# Designing a nanobody against aralkylamine N-acetyltransferase

The target is aralkylamine N-acetyltransferase from Drosophilinae.

Target sequence: MAKPIADDIVVRQVDVGETEQLMTFLLAHYYPEEPLTAGTHPPEPEAADKEFLLSNVPFGTCFVALHEGRIVAAVVAGPKDSHEPEHMAEEARKYAGGKWGSILHLLSAVETATDVCRRFSVPSCLHVHALGVDPQLRGRNLGGRLMETVAQRGRDLGHQLVSVDCTSVYSARLVQRLGYQLINTLRYVDHLDASGQQVIRPPPPHESVQTFVLHL

Starting nanobody, numbered sequentially along the chain: EVQLLESGGGLVQPGGSLRLSCAASGFTLSDYFMSWVRQAPGKGPEWVSGIIERGNATYYARSVKGRFTISRDNSKNTLYLQMNSLRAEDTAVYYCARIKPRGILKLLKNLPKYRGQGTLVTVSS

Computed backbone of the complex, before any changes:
């Protein structure tokens, strides 16, 4: 008989009263290493970027892993529908000229190319926007556990698809192990502005954003 | 041309129930993420509930989850909010709104552009 895994990690949904604690964790363990943020200047994310992530909390699709009462991993996910490519393009124009606008320029291009709700003929998709894990808690598969929690939440809500734009080689490896299907790759060197300049310059080893889906 | 008309508000005792309706015209309601938003006197707008386009996924603010149910009747192009176990803090003007899912955080500052005139719900003992 297989031995049960003893676990001192609690996974739970983020409450709207916890947005400050969630953002504190993301500023420590998500933003600094996230390739779009690291690949644009200045290093700190803009207020609109942070608001974008926190806007997903009311949906009940954001989760944290707790160890001894402290957040040690977090996933931010939220719904998208068939209007997402147009929404992203509009937001990219609104914020043009700044750090968040540069990030949106790339994400809008990815969303337009993937167009997952129309591509897969689904009314909606649960999209993973951010995943961060405290490196001192590596070896516990916290990223995998949070991604699986999101997938189950998506099933419970009636979504037929989960999507994620993996900006790092590490997140891409994770979701590949979880059985996600690669549907698009955009190399950072190939994403140029109107002047022919590379928009996002992430540090090695990050070369591309890869979009994956999981059919629920 | 886009029009939304809320109805069903009124005075109710704590613990009571009300059903709000929102008739939509000028667009097909099921083609959009539709929401209920409320604004209590002297406070900013608060997103209450939403329903995904063409699908069955529904979403609720923590303050109303388990008590409120959003639904849609596509044949009548009408959105509903069933409000049960009402509390004094539910007192507000309730608006039916067509919003983008990513626009919910902006409701903490301003009422949505595509909304009705609202219907007043007063919960008072």
């Amino acid at each position: 008989m297989a031995k049960p895994i003893a676990d001192d990690i609690v996974v739970r949904q983020v409450d709207v009263g916890e947005t400050e604690q969630l953002m504190t964790f993301l500023l420590a363990h998500y933003y600094p290493e996230e390739p779009l943020t690291a690949g644009t200047h200045p290093p700190e994310p803009e207020a609109a970027d942070k608001e974008f992530l926190l806007s997903n909390v009311p949906f009940g699709t954001c989760f944290v892993a707790l160890h001894e009462g402290r957040i040690v991993a977090a996933v931010v996910a939220g719904p998208k529908d068939s209007h997402e490519p147009e929404h992203m393009a509009e937001e990219a124009r609104k914020y043009a000229g700044g750090k968040w606008g540069s990030i949106l320029h790339l994400l809008s291009a990815v969303e337009t190319a993937t167009d997952v709700c129309r591509r897969f003929s689904v009314p909606s998709c649960l999209h993973v926007h951010a995943l961060g894990v405290d490196p001192q808690l590596r070896g516990r598969n916290l990223g995998g556990r949070l991604m699986e929690t999101v997938a189950q939440r998506g099933r419970d809500l009636g979504h037929q698809l989960v999507s994620v734009d993996c900006t790092s080689v590490y997140s891409a490896r994770l979701v590949q192990r979880l059985g996600y299907q690669l549907i698009n790759t955009l190399r950072y060197v190939d994403h140029l502005d109107a002047s022919g300049q590379q928009v996002i310059r992430p540090p090695p080893p990050h070369e591309s954003v890869q979009t994956f889906v999981l059919h629920l | 041309e886009v029009q939304l008309l809320e109805s069903g508000g009124g005075l109710v005792q704590p613990g009571g129930s009300l059903r709000l309706s929102c008739a939509a015209s000028g667009f097909t309601l099921s083609d959009y993420f539709m929401s209920w938003v409320r604004q209590a006197p002297g406070k900013g707008p608060e997103w209450v509930s939403g329903i995904i386009e063409r699908g069955n996924a529904t979403y609720y603010a923590r303050s109303v989850k388990g008590r409120f149910t959003i639904s849609r009747d596509n044949s009548k192009n009408t959105l509903y909010l069933q409000m049960n176990s009402l509390r004094a803090e539910d007192t507000a003007v309730y608006y039916c709104a067509r919003i983008k899912p990513r626009g919910i955080l902006k409701l903490l500052k301003n009422l949505p552009k595509y909304r009705g005139q609202g219907t007043l719900v007063t919960v008072s003992s």

All structures and binding outcomes here are computed predictions rather than measurements.

## 1. I52D + Y59G

The starting nanobody, our first template, has no reliable placement on the target. What happens when I52D + Y59G replaces two bulky CDR2 side chains?

Predicted binding is weaker, so the template stays. This candidate cannot be placed reliably either, leaving no contacts to explain the result.

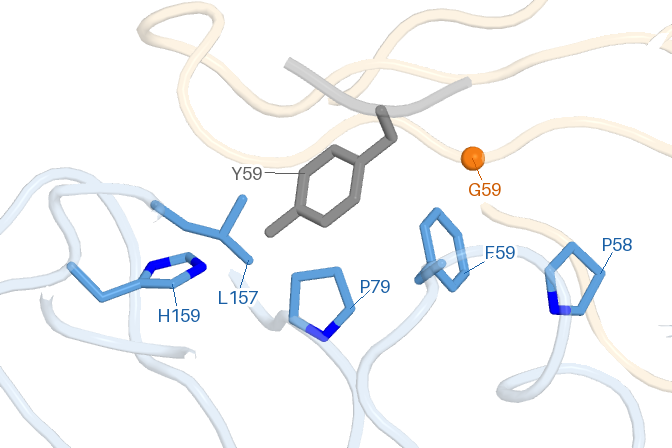
Y59G near target P58, F59, P79, L157 and H159, with the old side chain gray, the new one orange and target residues blue. Only one of the repeated predictions is pictured each time, with dashes for its possible hydrogen bonds; a bond that most other predictions lack is treated as absent in the text.

## 2. G103H

G103 in the binder's CDR3 has no side chain and no established contacts. What does the imidazole ring of G103H do?

The candidate comes out behind in the prediction and is dropped. Its position remains uncertain, as does the cause.

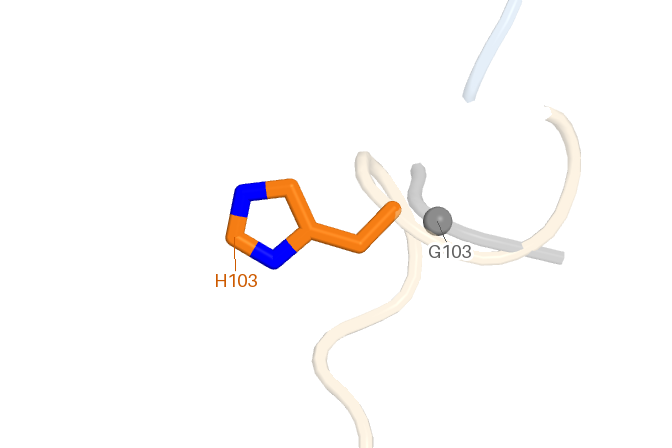
G103H, with the old binder laid onto the new pose and no target residue near enough to draw.

## 3. K100N

Binder K100, also in CDR3, likewise has no known partner. How does K100N, a shorter and neutral side chain, fare?

It is predicted to bind better and becomes the template. N100 rests against H87 on a target helix. This spot may suit a compact polar group more than a long, positive one.

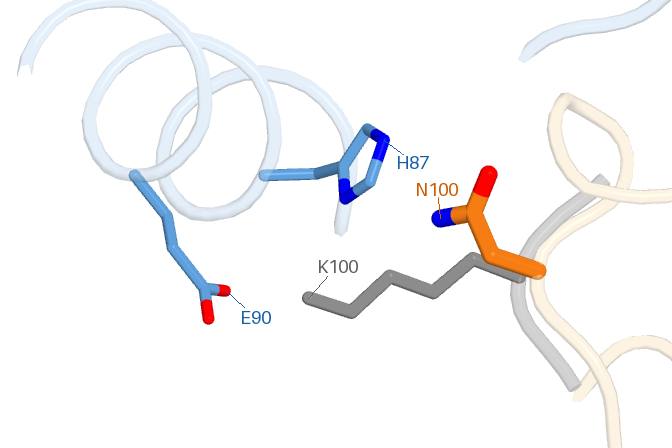
K100N with target H87 and E90.

## 4. A57V

In the binder's CDR2, A57 only grazes target L157, G158 and H159, where a helix gives way to a loop. What follows when A57V adds two methyl groups?

Predicted binding is far stronger, and the mutation is carried forward. V57 sits snugly against all three residues, so its branched, nonpolar side chain probably fills space that alanine leaves open.

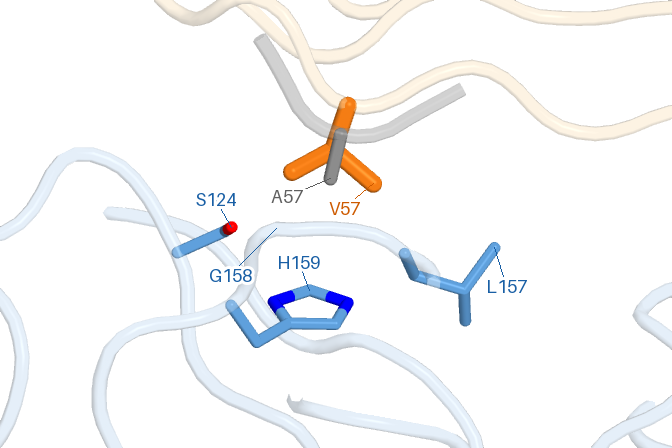
A57V with target S124, L157, G158 and H159.

## 5. V57S

Binder V57 lies against target L157, G158 and H159. How does the small, polar serine of V57S compare?

The mutation is predicted to destabilize the complex greatly, so valine stays. S57 hydrogen-bonds to the backbone of target L157, and binder L105 gains contact with target P58. Apparently neither makes up for valine's lost packing.

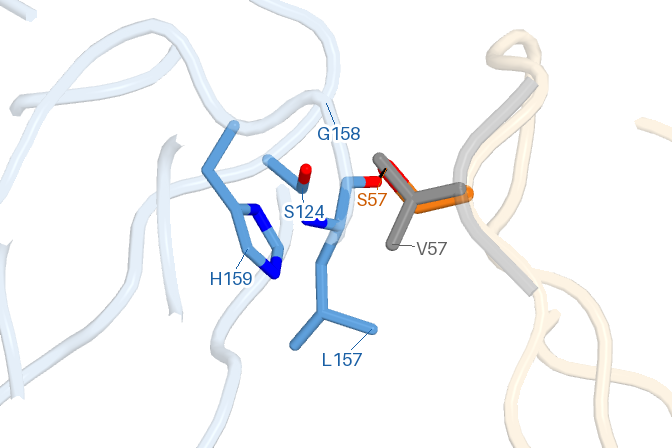
V57S with target S124, L157, G158 and H159.

## 6. N100H

Binder N100 leans on target H87. What comes of exchanging its amide for a ring through N100H?

This candidate comes out ahead in the prediction and takes over as template. H100 keeps the H87 contact and adds a hydrogen bond to target E84, while binder P101 now meets target F59. Histidine likely suits this helix because it can both pack and donate a hydrogen bond.

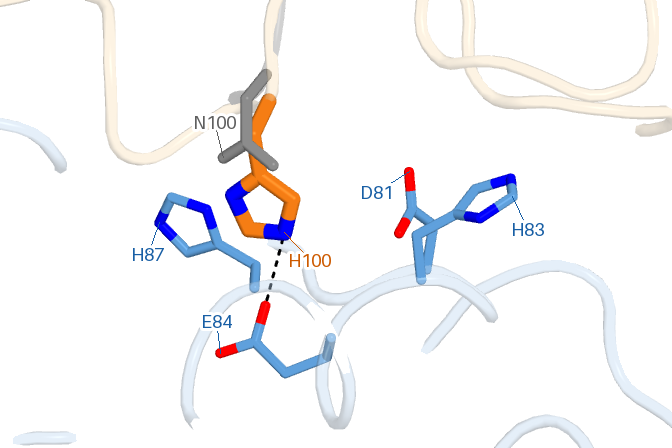
N100H with target D81, H83, E84 and H87.

## 7. V57A

With H100 in the binder, V57 still covers target L157, G158 and H159. Does going back to alanine with V57A matter now?

The candidate is predicted to bind far worse and is discarded. A57 merely brushes target L157 and H159. Both smaller residues tried here fall well behind, which suggests that valine's nonpolar bulk is what counts.

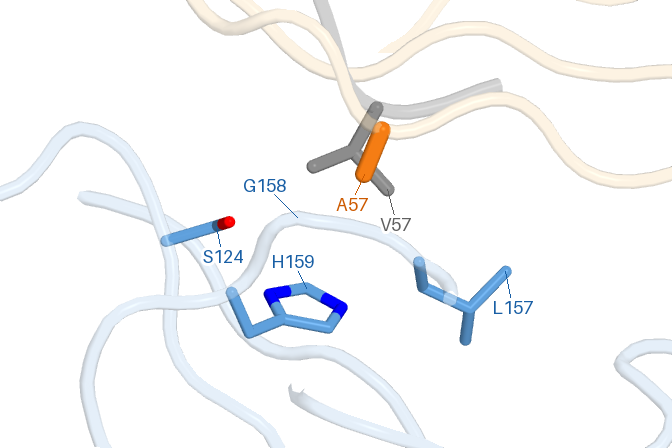
V57A with target S124, L157, G158 and H159.

## 8. R102Q

R102 in the binder's CDR3 touches target F52 and H87, forms a salt bridge with E84, and hydrogen-bonds to H129 and the P79 backbone. What does the shorter, uncharged glutamine of R102Q do?

Predicted binding is essentially unchanged, and the template keeps arginine. Q102 stays against target F52 and hydrogen-bonds to S55 and N56 instead. These bonds may offset the losses, or arginine may contribute less than its contacts suggest.

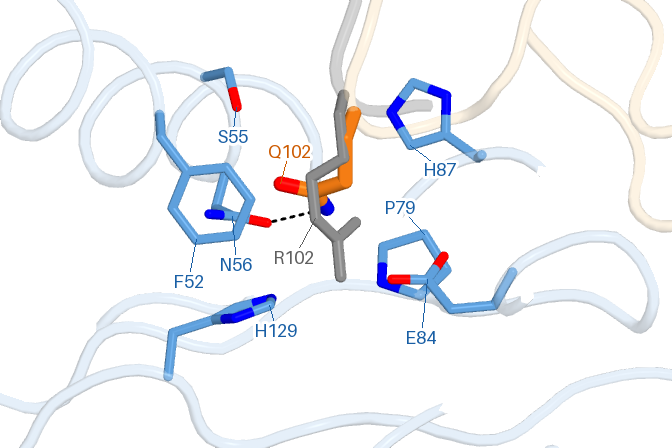
R102Q with target F52, S55, N56, P79, E84, H87 and H129.

## 9. I52H + G55W

In the binder's CDR2, I52 rests on target P123 and S124, while binder G55 just reaches P123. What if I52H + G55W puts rings at both positions?

Predicted binding is much weaker, and neither mutation is kept. The nanobody no longer has a dependable placement. Crowding near target P123 or loss of glycine's flexibility could be responsible, but the two mutations cannot be judged separately.

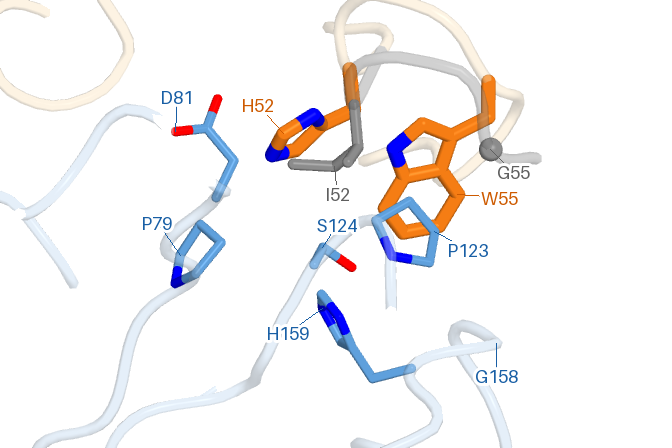
I52H + G55W with target P79, D81, P123, S124, G158 and H159.

## 10. Y32R + Y59K

Binder Y32, in CDR1, touches target H83. Binder Y59 lies against target F59, P79 and L157 and hydrogen-bonds to H159. How does Y32R + Y59K fare, with positive charges replacing both rings?

It falls far behind in the prediction, leaving the template as it is. No trustworthy binding arrangement emerges. Lost aromatic packing is a plausible cause, though either mutation might account for the drop.

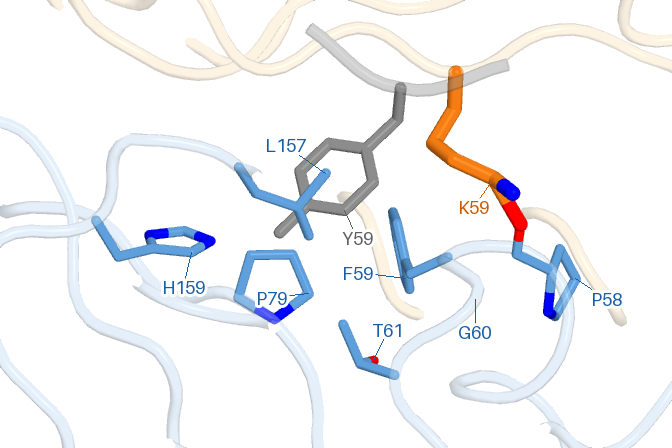
Y59K with target P58, F59, T61, P79, L157 and H159.

## 11. Y59W

Binder Y59 offers a ring to target F59, P79 and L157, and a hydrogen bond to H159. What happens with Y59W, which is larger but still aromatic?

The mutation is predicted to destabilize the complex severely, so tyrosine remains. The nanobody's placement again becomes uncertain. Aromatic character alone seems insufficient, and the site probably depends on tyrosine's size, its hydroxyl or both.

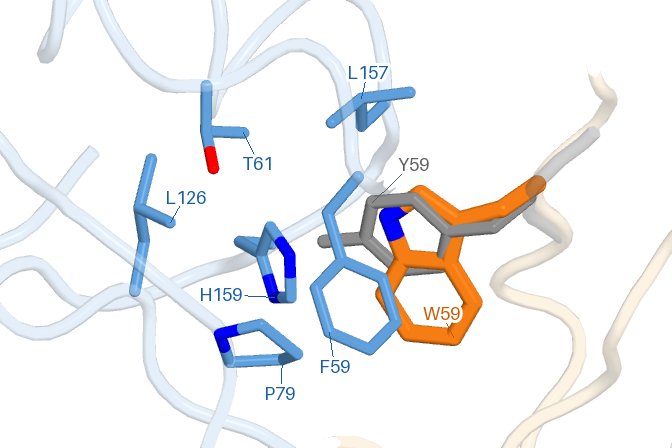
Y59W with target F59, T61, P79, L126, L157 and H159.

## 12. R102L

Binder R102 combines packing against target F52 and H87 with polar links to P79, E84 and H129. What is the effect of the nonpolar leucine in R102L?

The candidate is predicted to bind worse and is set aside. L102 retains the packing but has no polar links, and binder L105 loses contact with target E51. Leucine may put nonpolar bulk beside polar groups it cannot satisfy, whereas glutamine finds new partners.

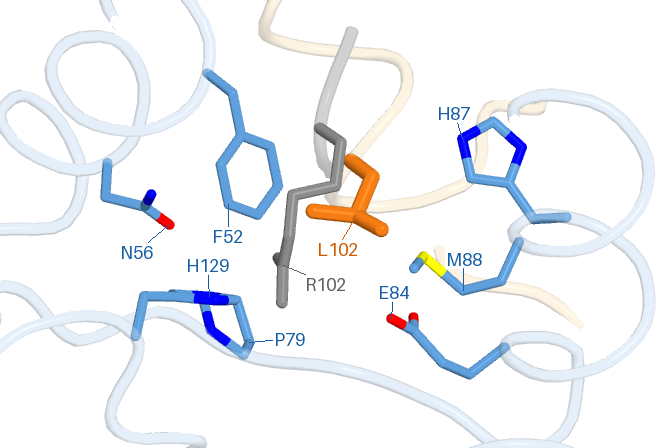
R102L with target F52, N56, P79, E84, H87 and H129.

## 13. E53Y + R102Q

Binder E53, in CDR2, hydrogen-bonds to target S82 but sits near the similarly negative D81. Binder R102 still reaches target F52, P79, E84, H87 and H129. What results when E53Y + R102Q removes both binder charges?

Predicted binding is weaker, and the template stands. Y53 keeps the S82 bond and lies against D81, while Q102 touches target F52 and hydrogen-bonds to N56 and, through its own backbone, S55. Binder I52 also gains contact with target P79, and binder H100 a hydrogen bond to target H87.

Since R102Q alone makes little difference, E53Y is the likelier cause, by itself or in combination. The contacts do not explain why.

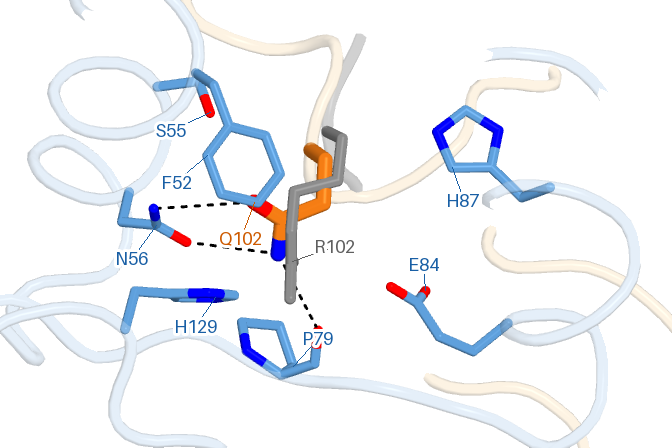
R102Q with target F52, S55, N56, P79, E84, H87 and H129.

## 14. I52E + R102G

Binder I52 contacts target P123 and S124, and binder R102 holds its network around target F52 and E84. What happens when I52E + R102G makes one side chain acidic and removes the other?

The pair is predicted to stabilize the complex and enters the template. E52 rests on target P123, while G102 has no lasting target contact. The contacts do not account for the gain, and neither mutation is tested alone. Glycine might let CDR3 settle more easily, or glutamate might suit its surroundings better than isoleucine.

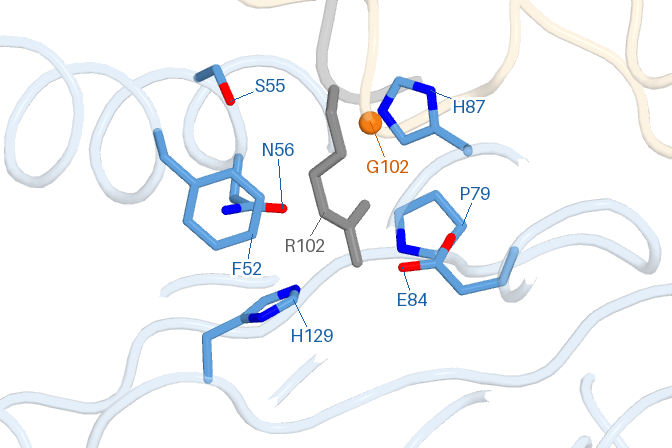
R102G with target F52, S55, N56, P79, E84, H87 and H129.

## The resulting design

The best design carries I52E + A57V + K100H + R102G and is predicted to bind far better than the start, with a confidently modelled interface.

Final sequence: EVQLLESGGGLVQPGGSLRLSCAASGFTLSDYFMSWVRQAPGKGPEWVSGIEERGNVTYYARSVKGRFTISRDNSKNTLYLQMNSLRAEDTAVYYCARIHPGGILKLLKNLPKYRGQGTLVTVSS

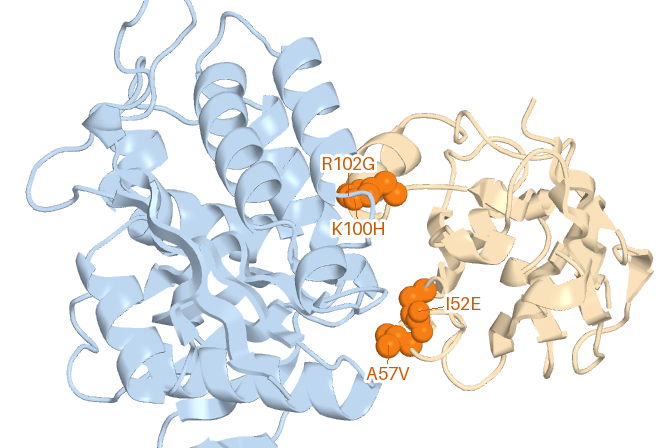
The whole final complex, with the target pale blue, the binder pale orange and side chains that differ from the start as orange spheres.

## What this target wants from a binder

The predictions favor close packing from CDR2. Binder position 57 does best with branched, nonpolar valine against target L157, G158 and H159. Position 59 favors tyrosine, which fits against target F59, P79 and L157 and hydrogen-bonds to H159. In CDR3, position 100 favors histidine, a polar ring that engages target E84 and H87. Binder E52 and G102 are favored as a pair, so the arginine network at 102 appears dispensable.

In the final model, binder W47, P101 and I104 also gather around target F59, and binder R62, K106 and K109 form salt bridges with target D15, E91 and E51, respectively. These contacts are untested by mutation.

The predictions argue against small side chains at binder position 57, tryptophan at 59, lysine at 100 and leucine at 102, and against histidine at 103 in the starting design. They also disfavor I52D + Y59G, I52H + G55W, Y32R + Y59K and E53Y + R102Q as pairs. On this surface, they appear to reward the fit of a few side chains more than the mere addition of contacts.